# Side-chain substitutions in a minibinder against an AraC/XylS-type domain

The site on this HTH araC/xylS-type domain-containing protein, from an Acidobacteriota bacterium, poses a mixed chemical problem. Its helices expose aliphatic and aromatic side chains among arginines and aspartates, so a binder must cover nonpolar surface while accommodating charges of both signs. All structures and outcomes described here come from computation, not from measurements of binding.

Target sequence: MSYDPRLLFAQICVHLDQTPARSLVDLSREFQVAARTIQGVVAEMTGGGKFTSFRDDILIARLTRLFLAQPNSPIKEISFELGYKSSRTFARAVRRAFGASPAELRKQIATDIAGQHAHRPRSAAAKTH

Starting binder sequence: MSLREYRKKRRRMLRRKIIEELLDDVKKLLSSDEEPDDDAFEEFFEKVKEYYEELEELEEEEE

Backbone model:
């Protein structure tokens, strides 16, 4: 892997998108750069943002896609796909990032989808088109 | 749902979309076998700057 700061930021994004459970220590080990270097690159590119906040944004974006694509998959299986080793650690991360449990987030996504369909009258649409 | 709750949900949705666009741009930047040149990085970083300016504007709307 290259240690170019520009390339490093892009690689951090890809690795967190794949496995948002990865810690700063994990990435420091994988890229063989100091944890402070990763924090500095993230702060520079995000206008002063913290690594944890950046990871949380990616976690919520990734998790939202998974709940949309796999609405019936058990939350435990989704947490494993994201790299979490326990449901408790996953739930803590989601609550930190979103302010709710994973089950509550999935419910809100399902409610948002139902609300988008509610503008189409169910009984009338089935009969006329 | 209150108007405040609706606006908060809208900002969260827009924030997620901006982050997904950033991640898509990263994947495009790294999709080649060759390392990106200086022009490719410059264009990417200008977009990242624009994404975070949009995110700051979303946070300011709450006030």
């Amino acid at each position: 892997m290259s240690y170019d700061p520009r390339l490093l930021f892009a690689q951090i994004c890809v690795h967190l998108d794949q496995t948002p459970a990865r810690s700063l220590v994990d990435l420091s080990r994988e890229f063989q750069v100091a944890a402070r270097t990763i924090q500095g690159v993230v702060a520079e590119m995000t206008g002063g943002g913290k690594f944890t906040s950046f990871r949380d944004d990616i976690l919520i974006a990734r998790l939202t896609r998974l709940f949309l694509a796999q609405p019936n998959s058990p939350i435990k299986e989704i947490s494993f796909e994201l790299g979490y080793k326990s449901s408790r650690t996953f739930a803590r991360a989601v609550r930190r990032a979103f302010g709710a449990s994973p089950a509550e987030l999935r419910k809100q996504i399902a409610t948002d989808i139902a609300g988008q369909h509610a503008h189409r009258p169910r009984s009338a649409a089935a009969k006329t088109h | 749902m209150s108007l405040r709750e609706y606006r908060k949900k809208r900002r969260r949705m827009l924030r997620r979309k901006i982050i997904e666009e950033l991640l898509d741009d990263v994947k495009k930047l790294l999709s080649s076998d060759e390392e990106p040149d200086d022009d490719a990085f410059e264009e990417f970083f200008e977009k990242v700057k624009e994404y975070y300016e949009e995110l700051e504007e979303l946070e300011e709307e709450e006030e």

The 63-residue binder engages the site with two helices. Each candidate is made from, and compared with, the baseline, meaning the best design up to that point.

## 1. Lys9Arg and Leu23Ile

Together, Lys9Arg and Leu23Ile are predicted to stabilize the complex, and both enter the baseline. On the binder's first helix, Lys9 forms a salt bridge with target Asp112, whereas Arg9 lies against target Gln108. Ile23 meets the same target residues as leucine: Cys13, Asp17 and Ile58. Its branch nearer the backbone may fit better, but neither substitution can be credited alone.

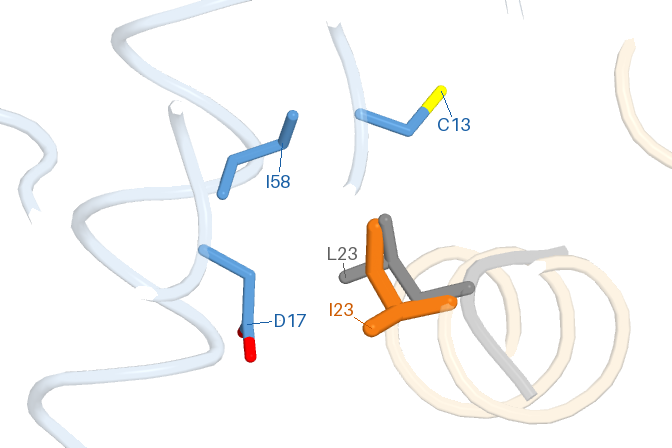
Leu23Ile, with the old side chain in gray, the new in orange, and target Cys13, Asp17 and Ile58 in blue. These views use one predicted model apiece and draw its polar contacts as dashes; only those that persist from model to model count as bonds in the text.

## 2. Phe45Met and Tyr52Gln

Phe45Met with Tyr52Gln leaves predicted stability about the same, so the baseline stands. On the second helix, methionine preserves phenylalanine's contacts with target Arg6 and Met45. Binder Gln52 leaves target Phe54, stays against Thr46 and hydrogen-bonds to the backbone of target Glu44 and Met45. The binder also shifts, and the new polar contacts may offset the lost aromatic packing.

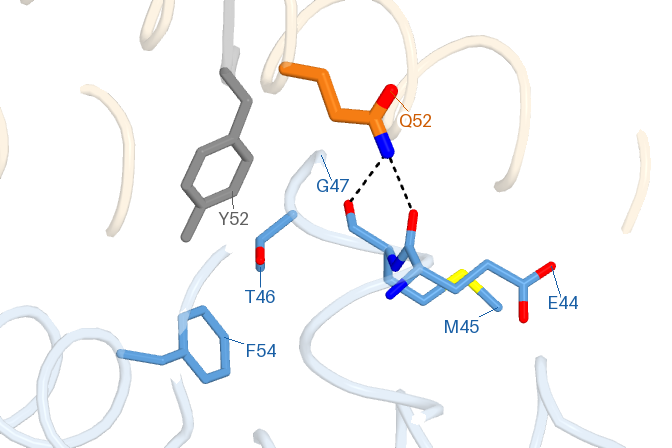
Tyr52Gln beside target Glu44, Met45, Thr46 and Phe54.

## 3. Leu22Met and Val48Ile

The Leu22Met and Val48Ile pair is predicted to destabilize the complex and is dropped. Binder Met22 rests on target Phe54 as leucine does, while Ile48 keeps target Phe9 and also reaches target Met45. These contacts do not explain the decline, particularly as binder Glu20 and Asp24 gain salt bridges to target Arg65.

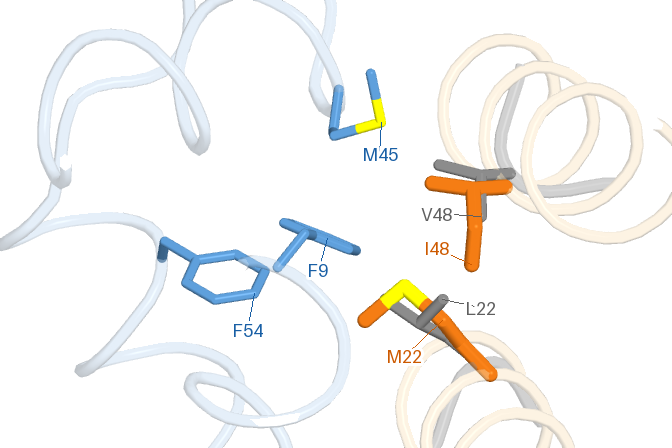
Val48Ile and Leu22Met with target Phe9, Met45 and Phe54.

## 4. Arg12Gln and Leu30Tyr

Combining Arg12Gln with Leu30Tyr is predicted to destabilize the complex greatly, and neither is kept. Binder Gln12 still touches target Phe98 but lacks arginine's hydrogen bond to that residue's backbone. Tyr30 spreads from target Ala10 onto Leu7 and Val14. The missing hydrogen bond, the bulk of the new ring, or both could be responsible.

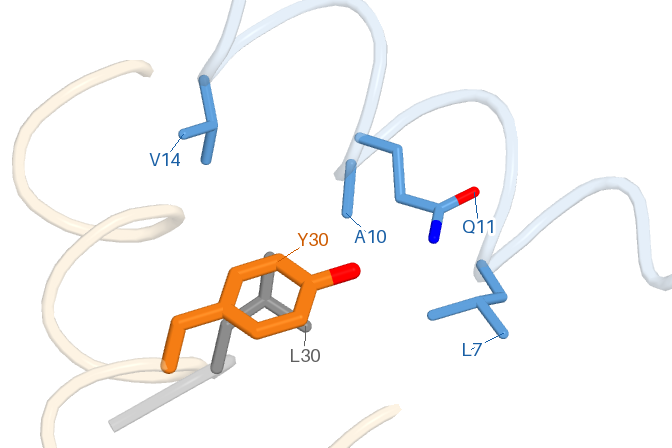
Leu30Tyr near target Leu7, Ala10, Gln11 and Val14.

## 5. Arg15Gly and Asp38Arg

Arg15Gly and Asp38Arg are predicted to destabilize the complex, leaving the baseline in place. Salt bridges from binder Arg15 to target Asp57 and from binder Asp38 to target Arg6 disappear. Glycine makes no lasting contact and generally weakens helices, while Arg38 only grazes target Asp4. The binder repositions and its Arg11 pairs with Asp57, apparently without making up the loss.

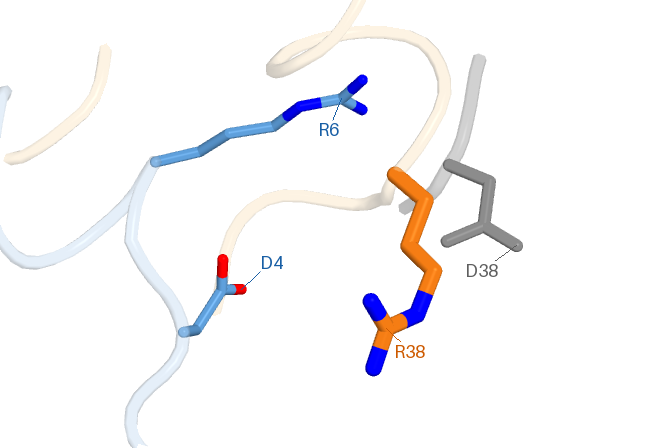
Asp38Arg alongside target Asp4 and Arg6.

## 6. Met13Phe and Phe45Leu

The candidate carrying Met13Phe and Phe45Leu is predicted to stabilize the complex and becomes the baseline. Either side chain at binder position 13 merely brushes target Gln116, and Leu45 retains the packing against target Arg6 and Met45. Elsewhere, binder Glu20 and Asp24 form salt bridges with target Arg65. The benefit may be indirect, although the same bridges accompany a decline in candidate 3.

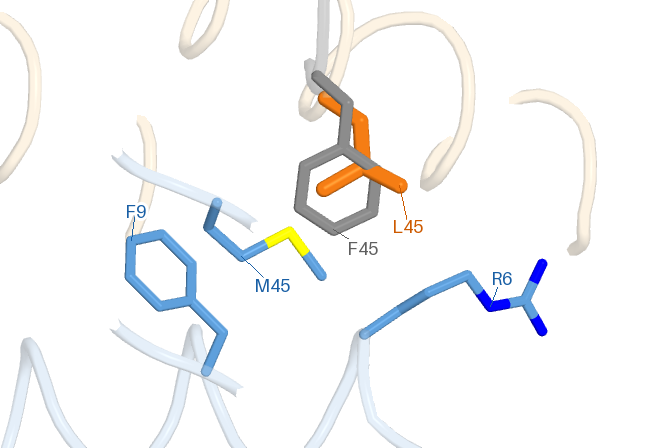
Phe45Leu with target Arg6, Phe9 and Met45.

## 7. Arg9Asn and Phe41Gln

Arg9Asn plus Phe41Gln is predicted to destabilize the complex and is set aside. In this baseline, binder Arg9 both contacts target Gln108 and pairs with Asp112; the short, neutral asparagine scarcely reaches Gln108. Binder Gln41 remains against target Arg6 and Leu7, but an amide is probably a poorer partner for leucine than a hydrocarbon ring is.

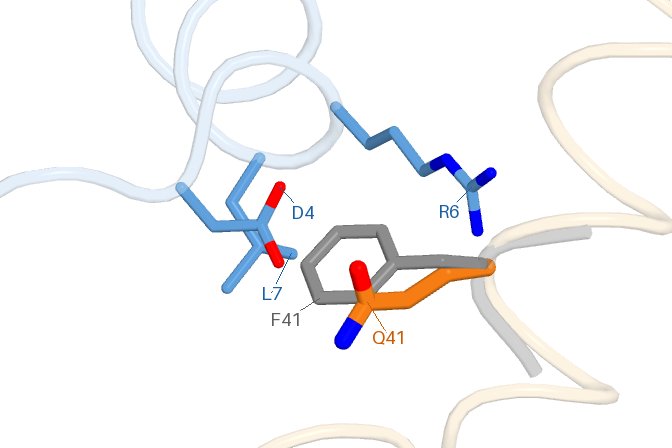
Phe41Gln next to target Asp4, Arg6 and Leu7.

## 8. Arg12His and Arg15Ile

With Arg12His and Arg15Ile, a large destabilization is predicted, and the baseline is retained. Binder His12 touches target Phe98 and Ile109 and hydrogen-bonds to Thr64, but loses the bond to the Phe98 backbone. Ile15 replaces the salt bridge to target Asp57 with packing against Asp57 and Ile60. The binder shifts, suggesting that one or both arginines help position the first helix.

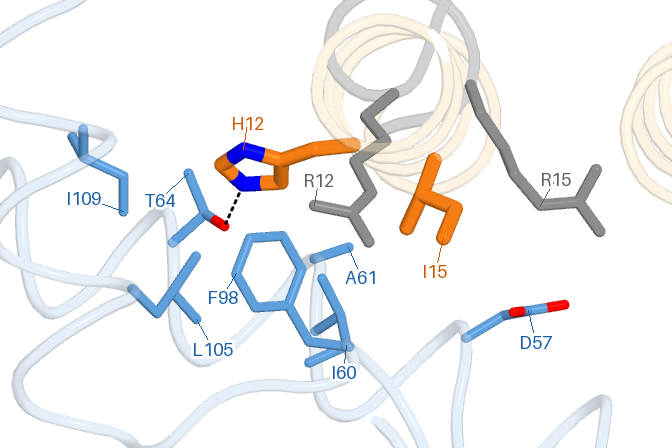
Arg12His and Arg15Ile among target Asp57, Ile60, Thr64, Phe98 and Ile109.

## 9. Glu20Arg and Phe41Met

Introducing Glu20Arg and Phe41Met is predicted to destabilize the complex, so both are discarded. Binder position 20 stays against target Arg65, but a salt bridge gives way to neighboring positive charges. Met41 keeps the contacts with target Arg6 and Leu7. Charge reversal is a plausible cause, though a cost from the flexible methionine cannot be excluded.

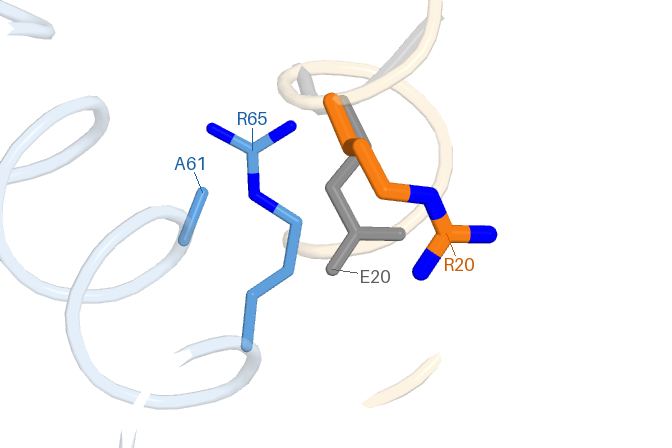
Glu20Arg beside target Ala61 and Arg65.

## 10. Phe41Leu and Tyr52Phe

Phe41Leu and Tyr52Phe are jointly predicted to stabilize the complex and are carried forward. Their target partners are unchanged: Arg6 and Leu7 for Leu41, Thr46 and Phe54 for Phe52. On the first helix, binder Val26 and Leu30 now reach target Val14, and Leu30 also meets Gln11. A smaller side chain at 41, or removal of the hydroxyl at 52, may let the helices settle more closely.

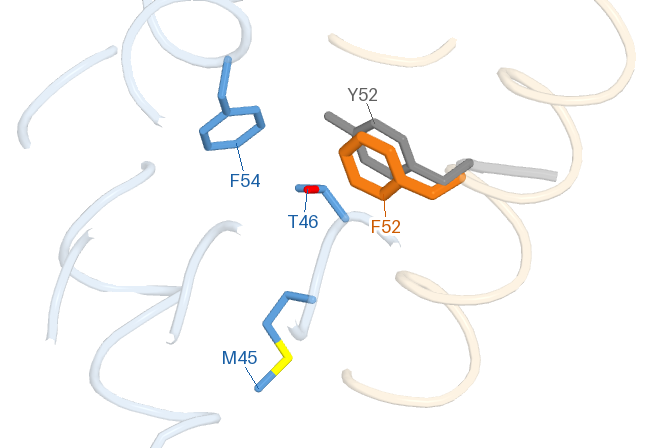
Tyr52Phe with target Met45, Thr46 and Phe54.

## 11. Tyr6Trp and Asp38Glu

Tyr6Trp with Asp38Glu is predicted to have little effect on stability, and the baseline remains. Binder Trp6 reaches target Pro121, whereas tyrosine has no consistent partner. Glu38 conserves the salt bridge to target Arg6, suggesting that either acid length fits. Elsewhere, binder Asp24 loses its pairing with target Arg65.

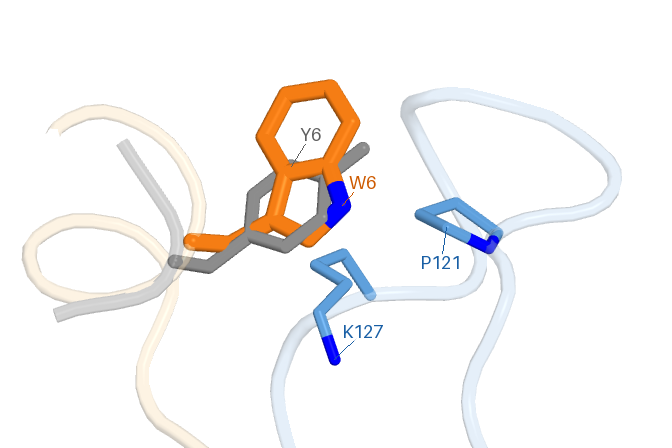
Tyr6Trp near target Pro121 and Lys127, with the old binder superimposed on the new pose.

## 12. Asp24Thr and Glu42Tyr

The substitutions Asp24Thr and Glu42Tyr are predicted to destabilize the complex and are not adopted. Binder Asp24 and Glu42 pair with target Arg65 and Arg6, respectively, and neither replacement holds a contact. Removing negative charge near both arginines probably weakens the predicted attraction, although the individual contributions are unresolved.

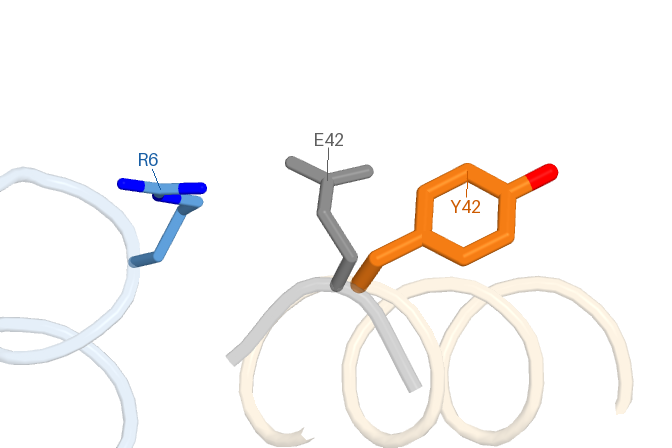
Glu42Tyr and target Arg6.

## 13. Arg16Asn and Leu30Arg

For Arg16Asn with Leu30Arg, the prediction is a less stable complex, so the baseline holds. Binder Asn16 stays on target Ala61 and exchanges packing against Thr64 for a hydrogen bond. Arg30 loses target Gln11 and brings charge to the nonpolar Ala10 and Val14, a likely mismatch. Binder Arg12 also loses its hydrogen bond to the target Phe98 backbone, which may add to the cost.

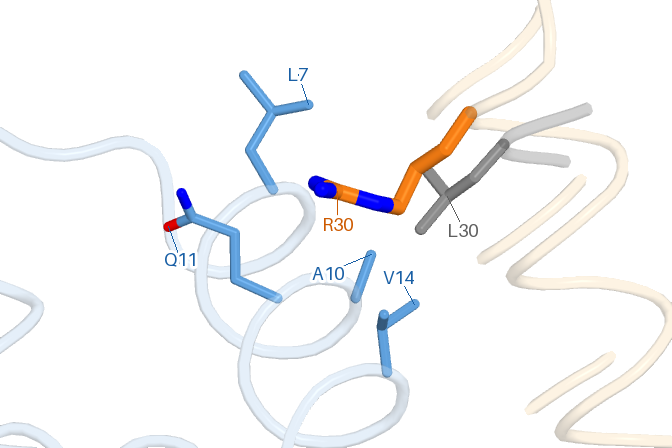
Leu30Arg beside target Leu7, Ala10, Gln11 and Val14.

## 14. Tyr6Trp and Ser32Gly

Tyr6Trp and Ser32Gly are predicted neither to stabilize nor to destabilize the complex appreciably, and are left out. Binder position 6 and loop position 32 lack persistent target contacts before and after substitution. The tryptophan contact with target Pro121 from candidate 11 does not recur here, suggesting that it is marginal.

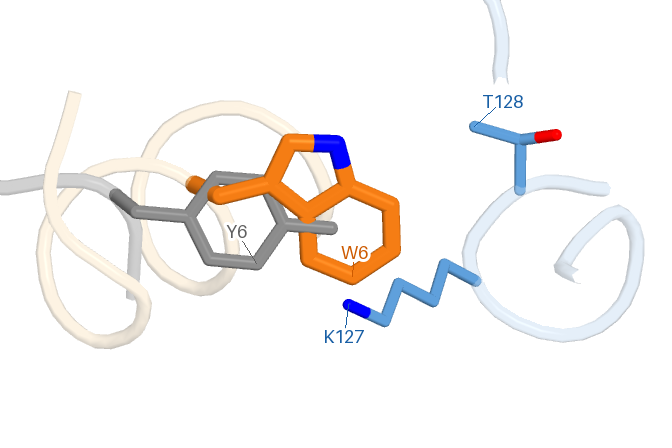
Tyr6Trp with target Lys127 and Thr128.

## 15. Tyr6Trp and Leu45Glu

Pairing Tyr6Trp with Leu45Glu leaves predicted stability essentially level, and the baseline is unchanged. Binder Trp6 now lies against target Arg120 and Pro121. Glu45 keeps leucine's contacts with target Arg6 and Met45 but approaches the like-charged target Glu44, while binder Asp24 and Glu42 lose their salt bridges. Position 45 may be permissive, or the tryptophan may mask a penalty.

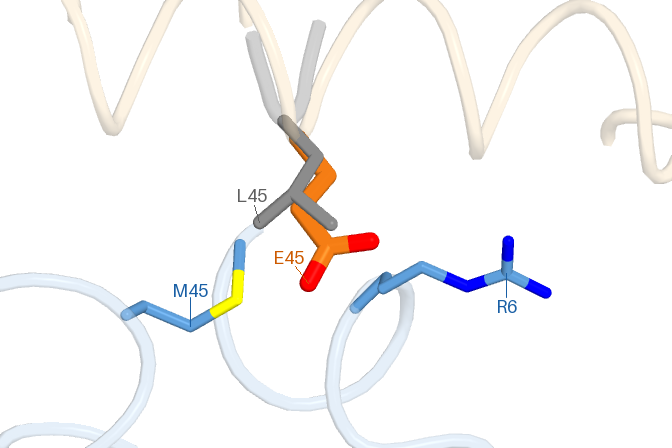
Leu45Glu next to target Arg6 and Met45.

## 16. Lys27Arg and Glu42Ala

Lys27Arg and Glu42Ala make little difference to predicted stability and are not retained. Binder Arg27 maintains lysine's salt bridge with target Asp17. Ala42 gives up the bridge to target Arg6, and binder Asp24 loses its bridge to Arg65. The same pairings vanish in candidate 12, so their loss alone seems insufficient to explain that decline.

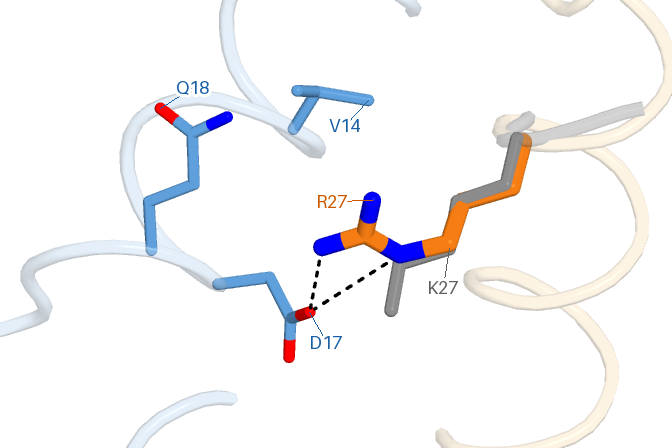
Lys27Arg with target Val14, Asp17 and Gln18.

## 17. Ser31Ala and Asp38Glu

With Ser31Ala and Asp38Glu, the complex is predicted to be about as stable as before, and the baseline stays. Neither serine nor alanine at binder loop position 31 holds a target contact. Glu38 again takes over aspartate's pairing with target Arg6, consistent with charge mattering more than length here.

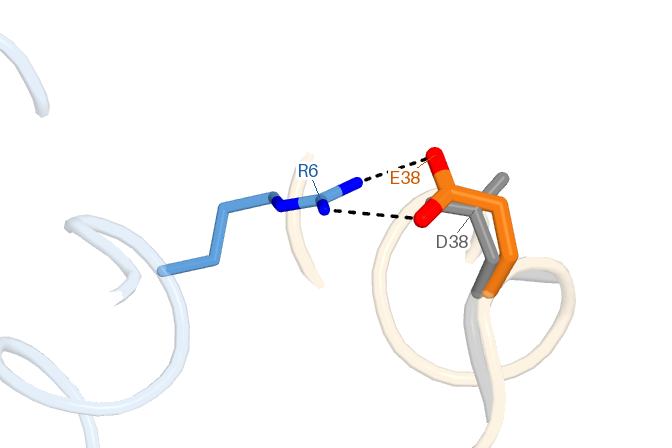
Asp38Glu beside target Arg6.

## 18. Arg12Phe and Phe44Asp

Arg12Phe combined with Phe44Asp is predicted to destabilize the complex severely and is rejected. Binder Phe12 nestles against target Ile60, Phe98 and Leu105, but its ring cannot donate arginine's hydrogen bond to the Phe98 backbone. Asp44 abandons the nonpolar contacts with target Phe9 and Ala10. Each binder helix thus loses an interaction, and either loss could dominate.

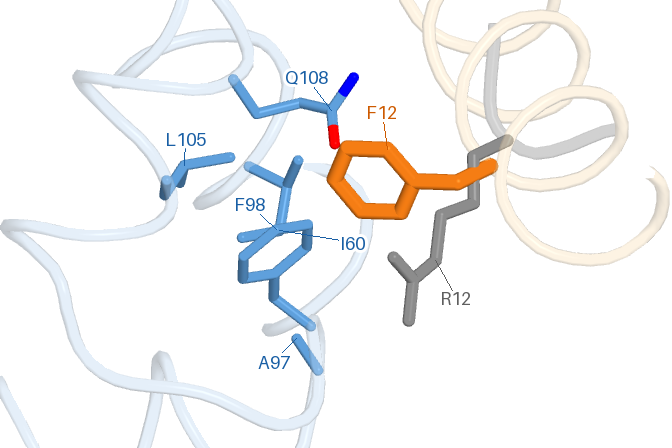
Arg12Phe among target Ile60, Ala97, Phe98, Leu105 and Gln108.

## 19. Glu20Trp and Leu45Tyr

Glu20Trp and Leu45Tyr yield no clear change in predicted stability, so neither enters the baseline. Binder Trp20 keeps glutamate's contact with target Arg65, extends over Ala61 and Thr64, and hydrogen-bonds to the Ala61 backbone. Tyr45, like leucine, meets target Arg6 and Met45. Both positions appear to accommodate large rings, with no net benefit from the added contact.

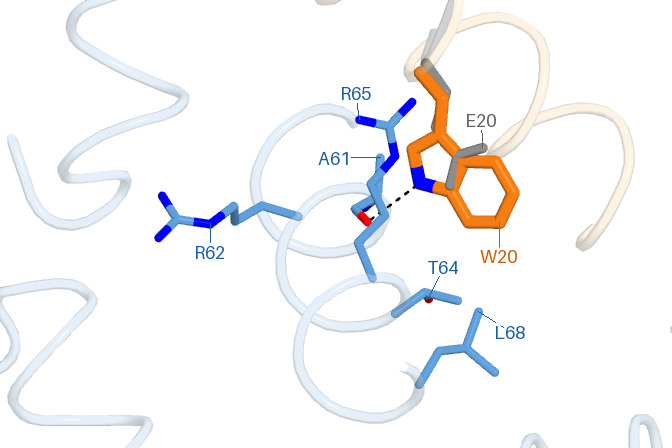
Glu20Trp with target Ala61, Arg62, Thr64, Arg65 and Leu68.

## Final design and target preferences

The best design overall is candidate 10. Relative to the starting binder, its substitutions Lys9Arg, Met13Phe, Leu23Ile, Phe41Leu, Phe45Leu and Tyr52Phe are together predicted to stabilize the complex greatly, and the interface is modelled with confidence.

Final binder sequence: MSLREYRKRRRRFLRRKIIEELIDDVKKLLSSDEEPDDDALEEFLEKVKEYFEELEELEEEEE

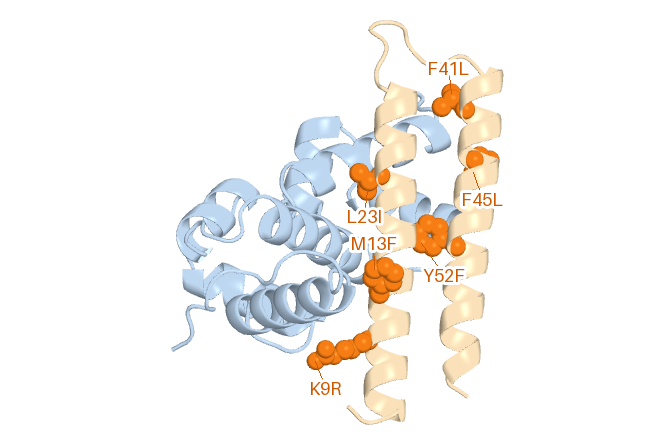
The final complex, with the target pale blue, the binder pale orange and side chains that differ from the start as orange spheres.

The predictions favor a nonpolar face spanning both binder helices. On the first, Ile19, Leu22 and Ile23 cover the region around target Phe54, Ile58 and Cys13, while Val26 and Leu30 cover target Ala10 and Val14. On the second, Leu41 meets target Leu7, Phe44 and Val48 meet target Phe9, and Phe52 meets target Phe54. Leucines at binder positions 41 and 45 each accompany a gain, although 45 accepts varied side chains.

Around this face, the predictions favor complementary charges: basic binder residues at 9, 15 and 27 for target Asp112, Asp57 and Asp17, and acids at 24 and 38 for target Arg65 and Arg6. The acid at binder position 42 appears dispensable. Binder Arg12, which hydrogen-bonds to the target Phe98 backbone, seems especially worth preserving, since every candidate replacing it is predicted to be far less stable, although each carries another substitution.

Subject to the same caution about paired substitutions, the predictions disfavor arginine at binder positions 20 and 38, tyrosine or arginine at 30, and an acid at 44. They show little return from altering binder loop positions 31 and 32 or from adding tryptophan at 6 or 20.